The target is a DUF4303 domain-containing protein from Enterobacteriaceae.

Target sequence: MSKLWEVFEEDLERAVRNDYLKIVKNLNENIYSVALVTDSFAKSLFLALNTHESLAKAKEKYIREIKPKEDYFKNVLKWTPSEWAYGNDDLTDSEIKNISHKLAQIDDSSDEFQAEFYESLTGVLNTLKKSGLFPENDFTLFISITDDDRSEAVENYAAQLLNSKDVFMKFKERYSDQPA

Starting binder sequence: MSLPRKYEKFKRKFIKKIRKIARKKKLYYSEISLEDLLDIVSEFEEFEEEDLKEFAKEFYEKTIKPAPKDNSASTYRNKLKQFKRLFLKIFGR

Modelled complex:
Amino acid sequence: MSKLWEVFEEDLERAVRNDYLKIVKNLNENIYSVALVTDSFAKSLFLALNTHESLAKAKEKYIREIKPKEDYFKNVLKWTPSEWAYGNDDLTDSEIKNISHKLAQIDDSSDEFQAEFYESLTGVLNTLKKSGLFPENDFTLFISITDDDRSEAVENYAAQLLNSKDVFMKFKERYSDQPA
Amino acid sequence: MSLPRKYEKFKRKFIKKIRKIARKKKLYYSEISLEDLLDIVSEFEEFEEEDLKEFAKEFYEKTIKPAPKDNSASTYRNKLKQFKRLFLKIFGR
Repeated sequence: MSKLWEVFEEDLERAVRNDYLKIVKNLNENIYSVALVTDSFAKSLFLALNTHESLAKAKEKYIREIKPKEDYFKNVLKWTPSEWAYGNDDLTDSEIKNISHKLAQIDDSSDEFQAEFYESLTGVLNTLKKSGLFPENDFTLFISITDDDRSEAVENYAAQLLNSKDVFMKFKERYSDQPA
Repeated sequence: MSLPRKYEKFKRKFIKKIRKIARKKKLYYSEISLEDLLDIVSEFEEFEEEDLKEFAKEFYEKTIKPAPKDNSASTYRNKLKQFKRLFLKIFGR
């Protein structure tokens, strides 16, 4: 790992820890997942998290407003971090926003840069998990890449490293079309 | 292909092409044209042509055109939210 990524990872670890703790400080809901979300150029980053309570509310709203013929969308609501109720975007003093701004200024968008970036995100999340930051039970931790054809494979690889085997096997099925 | 997989495939390709256009032309997200969106959606054979046109027109009017002139992660997250709601509205009914 290059010296550039070591500094980046130190900064990101602090930013994720601090922003996460601010988000959850007064949260009385049961968190089931946390994700770092990026794009196919590695030029944006945000943290999102969701709870069982907010997911249930989102499902009720979706059913009421869309009135779908079939409920194939429960997994989309569950595993699409941009739709989740909580994240660093809601913070006025988010450290992750500063990291994302710095990323946007880096002129490298090569496949090698992207791969190293995804490895860094995964490593930081793994370090934070081992520190005891996140819930230990009924909890999934992953990275999400919003606009890359390779995203499922990269996301699955990272999630396999970040979660228990049982949690990962359920996460791996997130694109299933099983009704609710 | 299941609808969740169709959603992810469409999202990833559609959003990536929009970002590619914005980067190539040095545009804010809000400056992307309806014609560009129509060209993008024409590549998706999994959906009916009229639904794709409706998606492009509504996404342009409700999400692209009114977006703030910045390329921040917050603006990007908001566009992802609007994308999902519109996709479910048009292709999930």

Every structure and every binding outcome described here is computed; none has been measured.

**Round 1**

Two mutations are made to the starting design, which is the first current lead: Ile15 to Phe in helix 1 and Leu80 to Ile in helix 4. Ile15 lies against the target's Asp147, and Leu80 sits over the target's Ser82 and Thr146. With Ile15 to Phe and Leu80 to Ile applied, binding to the target is presumably reduced, and the lead stays as it was. The variant has no reliable modelled pose, so contacts cannot explain the result.

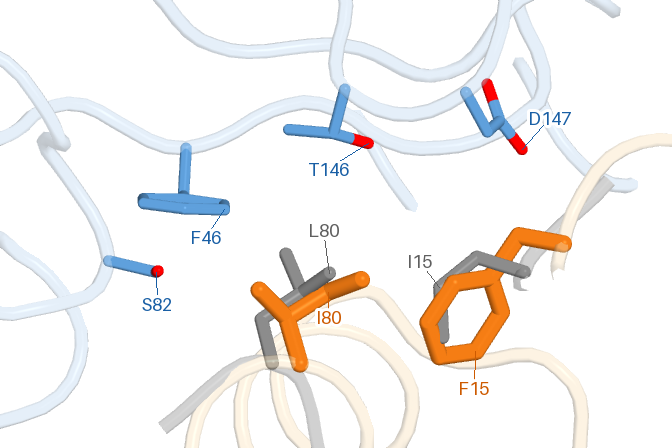
Close-up of Leu80 to Ile and Ile15 to Phe, with the old side chains in gray, the new ones in orange and the target's Phe46, Ser82, Thr146 and Asp147 in blue. Only one of the repeated predictions is pictured each time, with dashes for its possible hydrogen bonds; the description keeps to bonds found in a majority of the models.

**Round 2**

The mutations are Lys16 to Arg in helix 1, with Ser74 to Gly and Lys84 to Phe in helix 4. Lys16 touches the target's Ser40 and Asp147, Ser74 hydrogen-bonds to Asp89, and Lys84 rests on Leu77 while forming a salt bridge with Glu83. For this variant, we'd expect binding to be far stronger than the current lead's, and it becomes the new lead. Arg16 stays on Asp147 and gains a hydrogen bond to Ser40. Gly74 gives up the bond to Asp89. Phe84 loses the salt bridge but now covers Val76 as well as Leu77 and Glu83. An aromatic ring probably suits that greasy pair better than a charged chain does, though the three mutations are not separated.

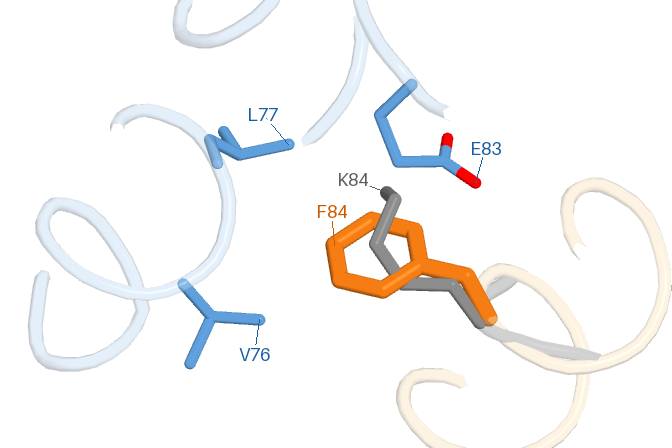
Close-up of Lys84 to Phe beside the target's Val76, Leu77 and Glu83.

**Round 3**

Three helix 4 residues change: Tyr76 to Phe, Phe87 to Glu and Phe91 to Met. Tyr76 touches the target's Asp39 and hydrogen-bonds to Thr146, Phe87 lies against Phe73, and Phe91 has no lasting contact. The model makes this binder much less sticky toward the target, and the lead is kept. Phe76 now only grazes Ser82, Glu87 hydrogen-bonds to Tyr72, and Met91 comes only lightly near Lys69 and Tyr72. Phenylalanine lacks tyrosine's hydroxyl, so the lost bond to Thr146 may be part of the cost.

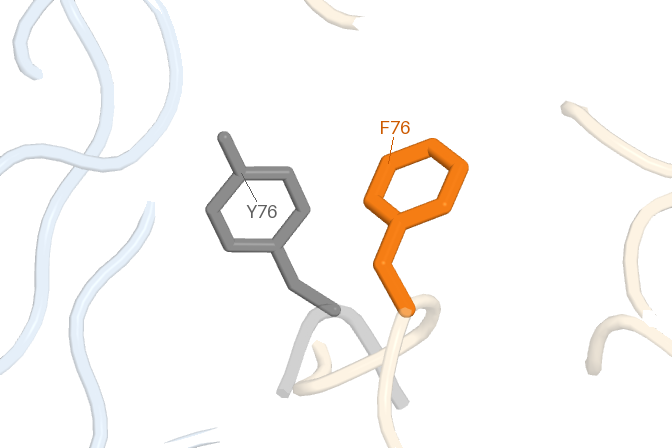
Close-up of Tyr76 to Phe, with the old binder laid onto the new pose and no target residue near enough to be drawn.

**Round 4**

Here Ile15 to Phe is combined with Tyr76 to Leu and Arg77 to Lys. Ile15 and Tyr76 hold the contacts already described. Arg77, in helix 4, covers the target's Phe46 and Ser82 and hydrogen-bonds to the backbone of Trp84. The combined change seems to hurt predicted binding badly, and the lead does not move. Again there is no dependable pose, so neither the cause nor the mutation responsible can be read from contacts.

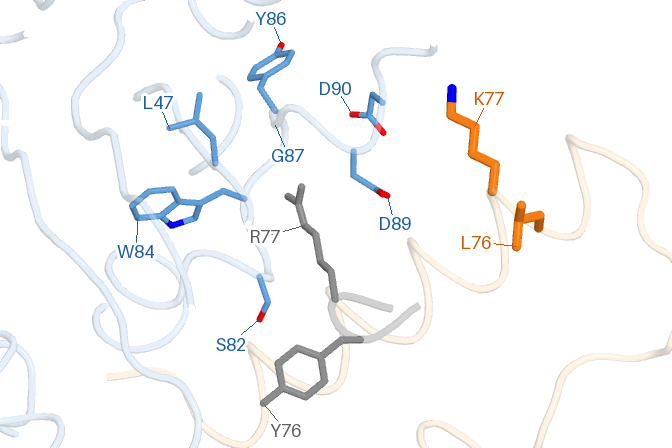
Close-up of Arg77 to Lys and Tyr76 to Leu, with the variant laid onto the earlier design's pose near the target's Ser82, Trp84 and Asp89.

**Round 5**

The mutations are Leu3 to Glu, at the start of helix 1, and Gly74 to Ser, which restores the original residue. Leu3 touches the target's Tyr72 and Phe73, while Gly74 makes only faint contact with Asp89. Substitution set Leu3 to Glu, Gly74 to Ser; predicted standing against the current lead: outperforms it. It becomes the new lead. Glu3 forms a salt bridge with Lys69, hydrogen-bonds to Tyr72 and touches Asp71, while Ser74 regains its hydrogen bond to Asp89. Elsewhere, the backbone of Gly92 now bonds to the backbone of Lys69. The opposite charges of Glu3 and Lys69 offer a likely reason, but Ser74 may contribute too.

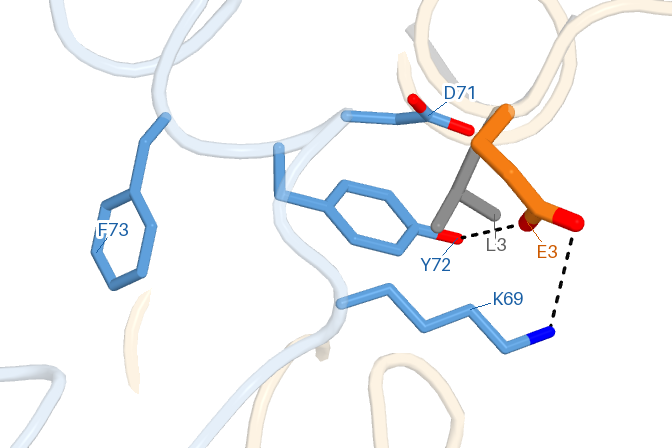
Close-up of Leu3 to Glu beside the target's Lys69, Asp71, Tyr72 and Phe73.

**Round 6**

Two helix 1 mutations follow: Pro4 to Glu and Lys20 to Glu. Pro4 nestles among the target's Asp71, Asn75, Val76 and Tyr175, and Lys20 brushes Phe41. With both applied, predicted binding is roughly maintained, and the variant is not carried forward. Glu4 hydrogen-bonds to Asn75 and to the backbone of Lys74, Asn75 and Val76, and Glu20 settles on Phe41. In exchange, Glu3 loses its salt bridge with Lys69 and Ser2 its hydrogen bond to the backbone of Tyr175. These gains and losses may simply offset each other.

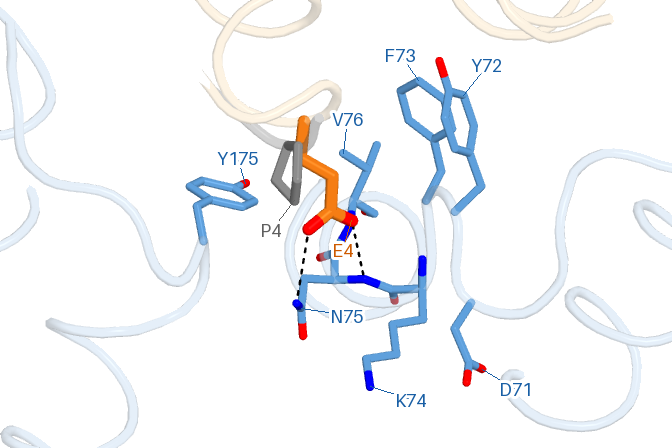
Close-up of Pro4 to Glu beside the target's Lys74, Asn75, Val76 and Tyr175.

**Round 7**

The mutations are Arg77 to Glu, Phe91 to Gln and Gly92 to Pro. Arg77 holds Phe46, Ser82 and the backbone of Trp84 on the target, Phe91 lightly meets Tyr72, and Gly92 makes its backbone bond to Lys69. For this variant, we'd expect binding to be far weaker than the current lead's, which remains in place. Glu77 keeps only Phe46, and both Gln91 and Pro92 merely skim Lys69. The loss of hydrogen bonds at positions 77 and 92 plausibly contributes, in unknown shares.

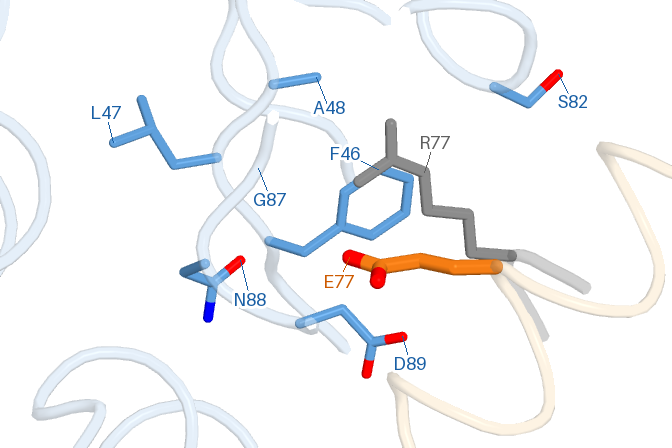
Close-up of Arg77 to Glu beside the target's Phe46, Ser82 and Asp89.

**Round 8**

This round brings Arg19 to Leu in helix 1, Pro66 to Lys in helix 3 and Arg77 to Lys in helix 4. Arg19 lies on the target's Asp39 and Phe41, with salt bridges to Asp39 and Asp147. Pro66 has no steady contact, and Arg77 is as before. The model makes this binder stickier toward the target, and it becomes the new lead. Leu19 stays on Asp39 and Phe41 without the salt bridges, and Lys66 still touches nothing steadily. Lys77 keeps Phe46 and Ser82 and adds Asp89, but loses the bond to Trp84's backbone. Leucine's greasy side chain may suit Phe41 well, though no mutation is isolated.

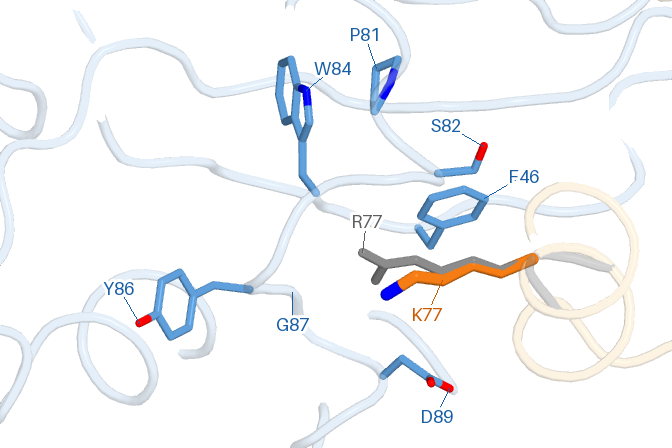
Close-up of Arg77 to Lys beside the target's Phe46, Ser82, Trp84 and Asp89.

**Round 9**

The mutations are Arg12 to Phe in helix 1 and Leu88 to Ile in helix 4. Arg12 spans the target's Asp147, Asp148 and Ser151, and Leu88 fits among Tyr62, Ile66, Pro68 and Tyr72. The paired change seems to hurt predicted binding severely, and the lead stands. No trustworthy pose is available to show what replaces these contacts. Phenylalanine cannot offer the two aspartates a positive charge, which may matter here.

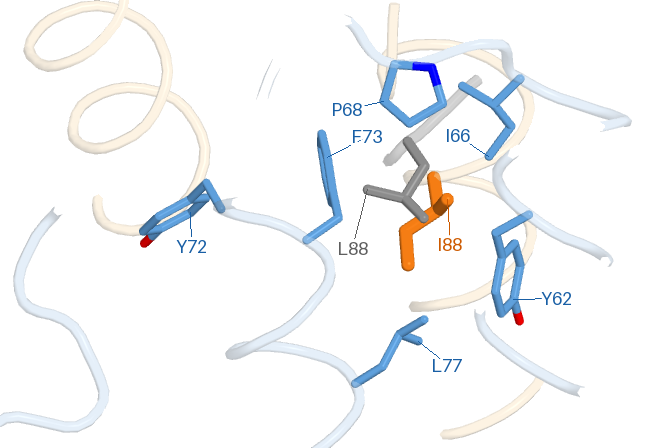
Close-up of Leu88 to Ile beside the target's Tyr62, Ile66, Pro68 and Tyr72.

**Round 10**

Pro4 to Trp, Leu80 to Met and Arg93 to Pro are made together. Pro4 touches the target's Asp71, Val76 and Tyr175, Leu80 covers Ser82 and Thr146, and Arg93, in the final loop, lies on Ile66. Substitution set Pro4 to Trp, Leu80 to Met, Arg93 to Pro; predicted standing against the current lead: underperforms it by a wide margin. The lead is unchanged. Trp4 spreads over Asn75, Val76, Trp79, Arg174 and Tyr175, and Pro93 reaches Lys69, Glu70 and Tyr72, but Met80 loses Thr146. Glu3 also loses its salt bridge with Lys69, perhaps because the bulky tryptophan next to it disturbs its placement.

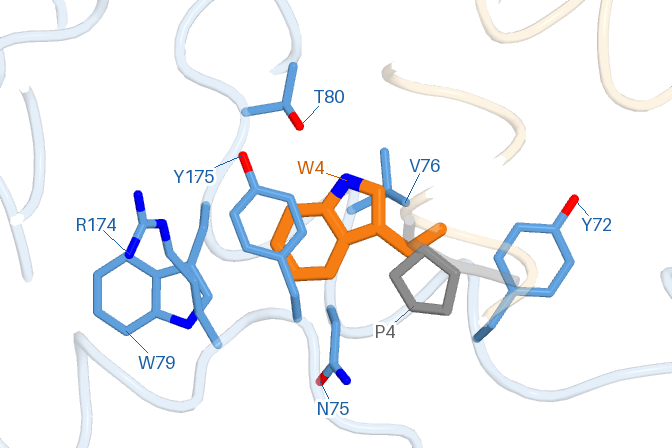
Close-up of Pro4 to Trp beside the target's Asn75, Val76, Trp79, Arg174 and Tyr175.

**Round 11**

The mutations are Glu3 to Asp, Lys11 to Glu and Ala73 to Leu. Glu3 holds Lys69, Asp71 and Tyr72 on the target. Lys11 lightly meets Thr80 and Thr146, and Ala73 sits loosely near Ser44, Leu45, Phe46 and Ser100. With all three applied, predicted binding is greatly reduced, and the lead is retained. Asp3 only brushes Tyr72, Glu11 stays peripheral, and Leu73 presses on Thr38, Ser44, Leu45 and Phe46. Aspartate is one carbon shorter than glutamate, so it may fall short of Lys69.

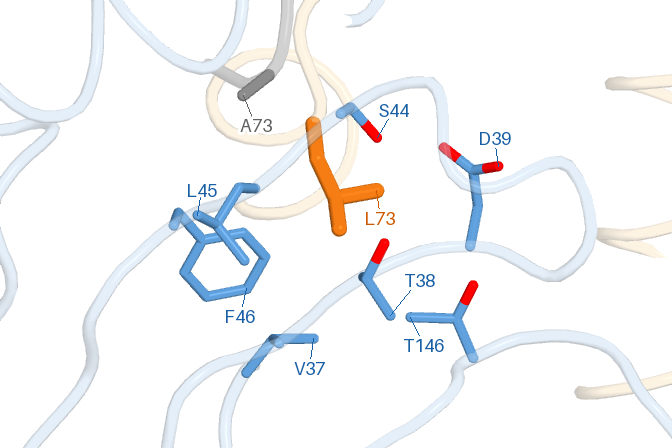
Close-up of Ala73 to Leu beside the target's Thr38, Ser44, Leu45 and Phe46.

**Round 12**

Three helix 1 positions return to their starting residues: Glu3 to Leu, Arg16 to Lys and Leu19 to Arg. In the lead, Glu3 bridges to Lys69, Arg16 bonds to Ser40 and touches Asp147, and Leu19 covers Asp39 and Phe41. For this variant, we'd expect binding to be weaker than the current lead's, which stays. Leu3 rests on Tyr72 and Phe73, Lys16 touches Ser40 and Asp147 without the hydrogen bond, and Arg19 recovers salt bridges to Asp39 and Asp147. Those bridges apparently do not make up for what is lost, perhaps including the charge pairing with Lys69.

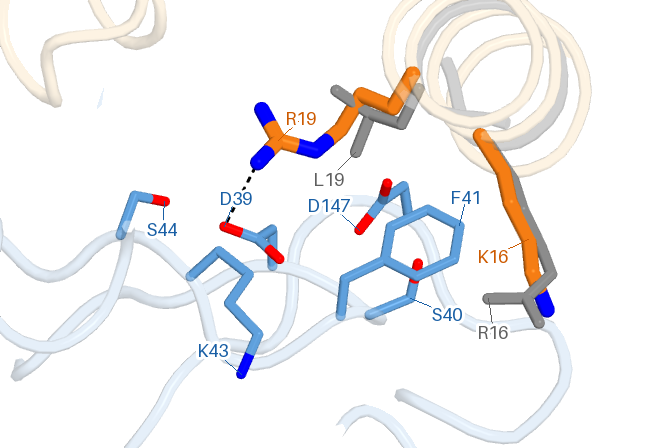
Close-up of Leu19 to Arg and Arg16 to Lys beside the target's Asp39, Ser40, Phe41 and Asp147.

**Round 13**

Glu8 to Ile in helix 1 joins Gly92 to Trp in the final loop. Glu8 lies on the target's Tyr175, and Gly92 makes its backbone bond to Lys69. The model makes this binder far less sticky toward the target, so the lead holds. The whole pose shifts: Ile8 meets Tyr72 and Asp177, Trp92 meets Tyr72 and Val76, and Glu3 loses Lys69. A large ring in place of glycine could well force such a shift.

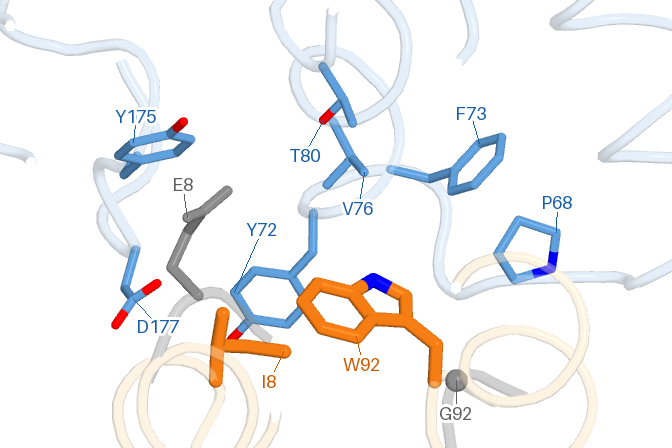
Close-up of Gly92 to Trp and Glu8 to Ile beside the target's Tyr72, Val76, Tyr175 and Asp177.

**Round 14**

The mutations are Arg12 to Ile, Ile15 to Ser and Lys89 to Ser. Arg12 spans Asp147, Asp148 and Ser151 on the target, Ile15 touches Asp147, and Lys89 only grazes Ile66. The triple change seems to hurt predicted binding greatly, and the lead is not replaced. The pose moves again. Ile12 turns to Val76 and Tyr175, Ser15 loses steady contact, Ser89 still grazes Ile66, and Glu3 leaves Lys69. Removing the positive charge at position 12 is a plausible cause, as the target's aspartates lose their partner.

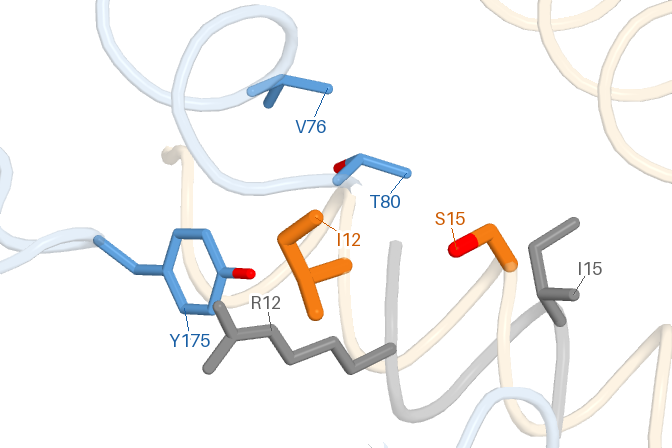
Close-up of Arg12 to Ile and Ile15 to Ser, with the old binder laid onto the new pose near the target's Val76, Thr80 and Tyr175.

**Round 15**

Glu8 to Val is paired with Arg85 to Gln in helix 4. Glu8 lies on the target's Tyr175. Arg85 forms a salt bridge with Glu65 and touches Ile66, but sits close to the like-charged Lys61. Substitution set Glu8 to Val, Arg85 to Gln; predicted standing against the current lead: about level. The lead is kept. Val8 remains on Tyr175, and Gln85 moves to Tyr62. Neutral glutamine gives up the attraction to Glu65 but also the repulsion from Lys61, which may balance out.

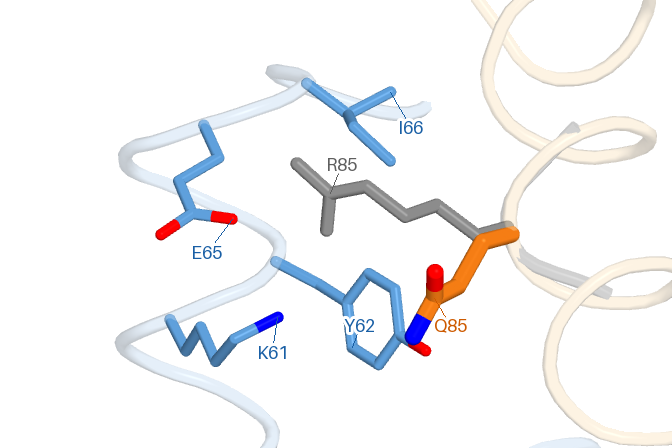
Close-up of Arg85 to Gln beside the target's Lys61, Tyr62, Glu65 and Ile66.

**Round 16**

The mutations are Tyr7 to Gln, Arg12 to His and Ala73 to Gly. Tyr7 lies on the target's Val76, Arg12 holds the Asp147 and Asp148 region, and Ala73 sits loosely near Phe46. With these applied, predicted binding is sharply reduced, and the lead remains. The pose shifts, Gln7 and Gly73 have no steady contact, His12 only skims Tyr175, and Glu3 loses Lys69. Histidine is a weaker carrier of positive charge than arginine, which may again leave the aspartates poorly matched.

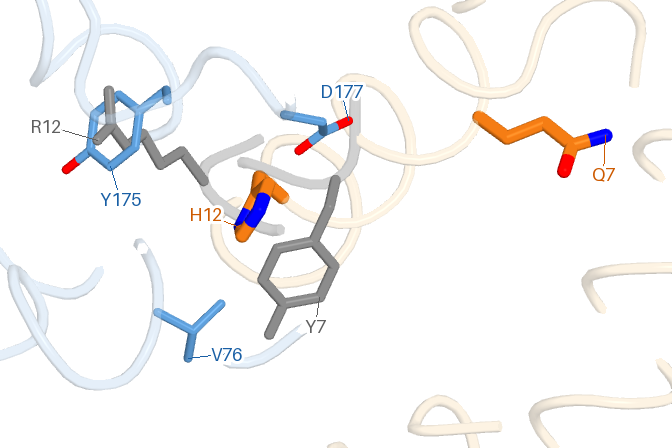
Close-up of Arg12 to His and Tyr7 to Gln, with the old binder laid onto the new pose near the target's Val76, Tyr175 and Asp177.

**Round 17**

Glu3 to Tyr, Arg5 to Lys and Leu80 to Ile are made together. Glu3 bridges to Lys69, Arg5 forms a salt bridge with the target's Glu152 and lies on Tyr175, and Leu80 covers Ser82 and Thr146. For this variant, we'd expect binding to be weaker than the current lead's, which is kept. Tyr3 touches only Tyr72, and Lys5 just grazes Tyr175, while Ile80 keeps both of its contacts. The loss of two salt bridges, at positions 3 and 5, is the likelier reason.

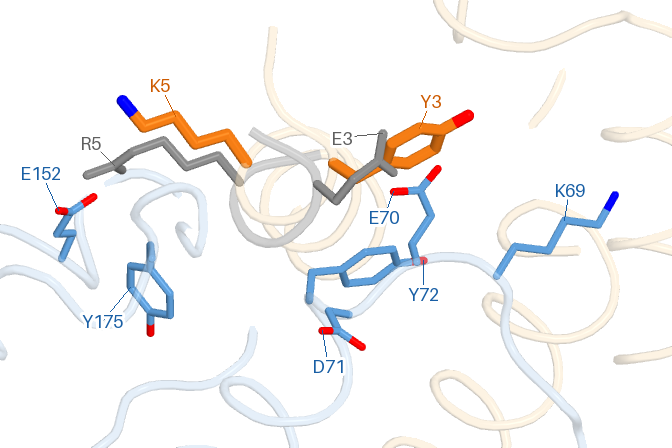
Close-up of Glu3 to Tyr and Arg5 to Lys beside the target's Lys69, Tyr72, Glu152 and Tyr175.

**Overall best**

The best design overall is the lead set in round 8, predicted to bind far better than the starting design. It differs from the start by Leu3 to Glu, Lys16 to Arg, Arg19 to Leu, Pro66 to Lys, Arg77 to Lys and Lys84 to Phe.

Final binder sequence: MSEPRKYEKFKRKFIRKILKIARKKKLYYSEISLEDLLDIVSEFEEFEEEDLKEFAKEFYEKTIKKAPKDNSASTYKNKLKQFFRLFLKIFGR

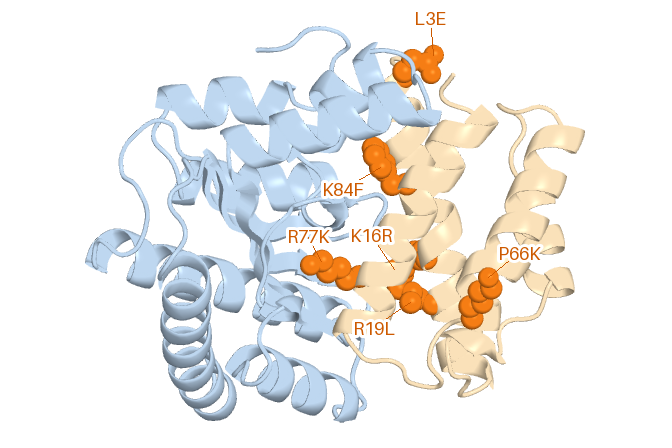
The whole final complex, with the target in pale blue, the binder in pale orange and the side chains that differ from the start as orange spheres.

**What this target wants from a binder**

The predictions favor two helices, 1 and 4, each matching charge at some positions and grease at others. Because mutations nearly always came in groups, these lessons are tendencies rather than proofs.

On helix 1, position 3 favors glutamate, facing Lys69 and Tyr72; sets carrying Asp, Leu or Tyr there all fall behind. Position 12 favors arginine near Asp147 and Asp148, since sets with Phe, Ile or His all fare far worse. Arginine also looks suitable at 5, facing Glu152, and at 16, facing Ser40 and Asp147. Leucine serves at 19 against Phe41, and position 15 is best left as isoleucine.

On helix 4, position 84 appears to want an aromatic ring over Val76 and Leu77. Tyrosine at 76, with its hydroxyl near Thr146, and leucine at 80 and 88 are the safer choices. Position 77 accepts arginine or lysine, while the one set with glutamate there does badly. Glycine at 92 seems worth keeping, as the sets with proline or tryptophan both lose its backbone bond to Lys69 and fare far worse.

Positions 8 and 85 look more forgiving, as do 4 and 20 when changed to glutamate, though tryptophan at 4 belongs to a poor set. The main things to avoid are removing positive charge opposite the target's aspartates, disturbing the pairing with Lys69, and counting on extra contacts alone to improve binding.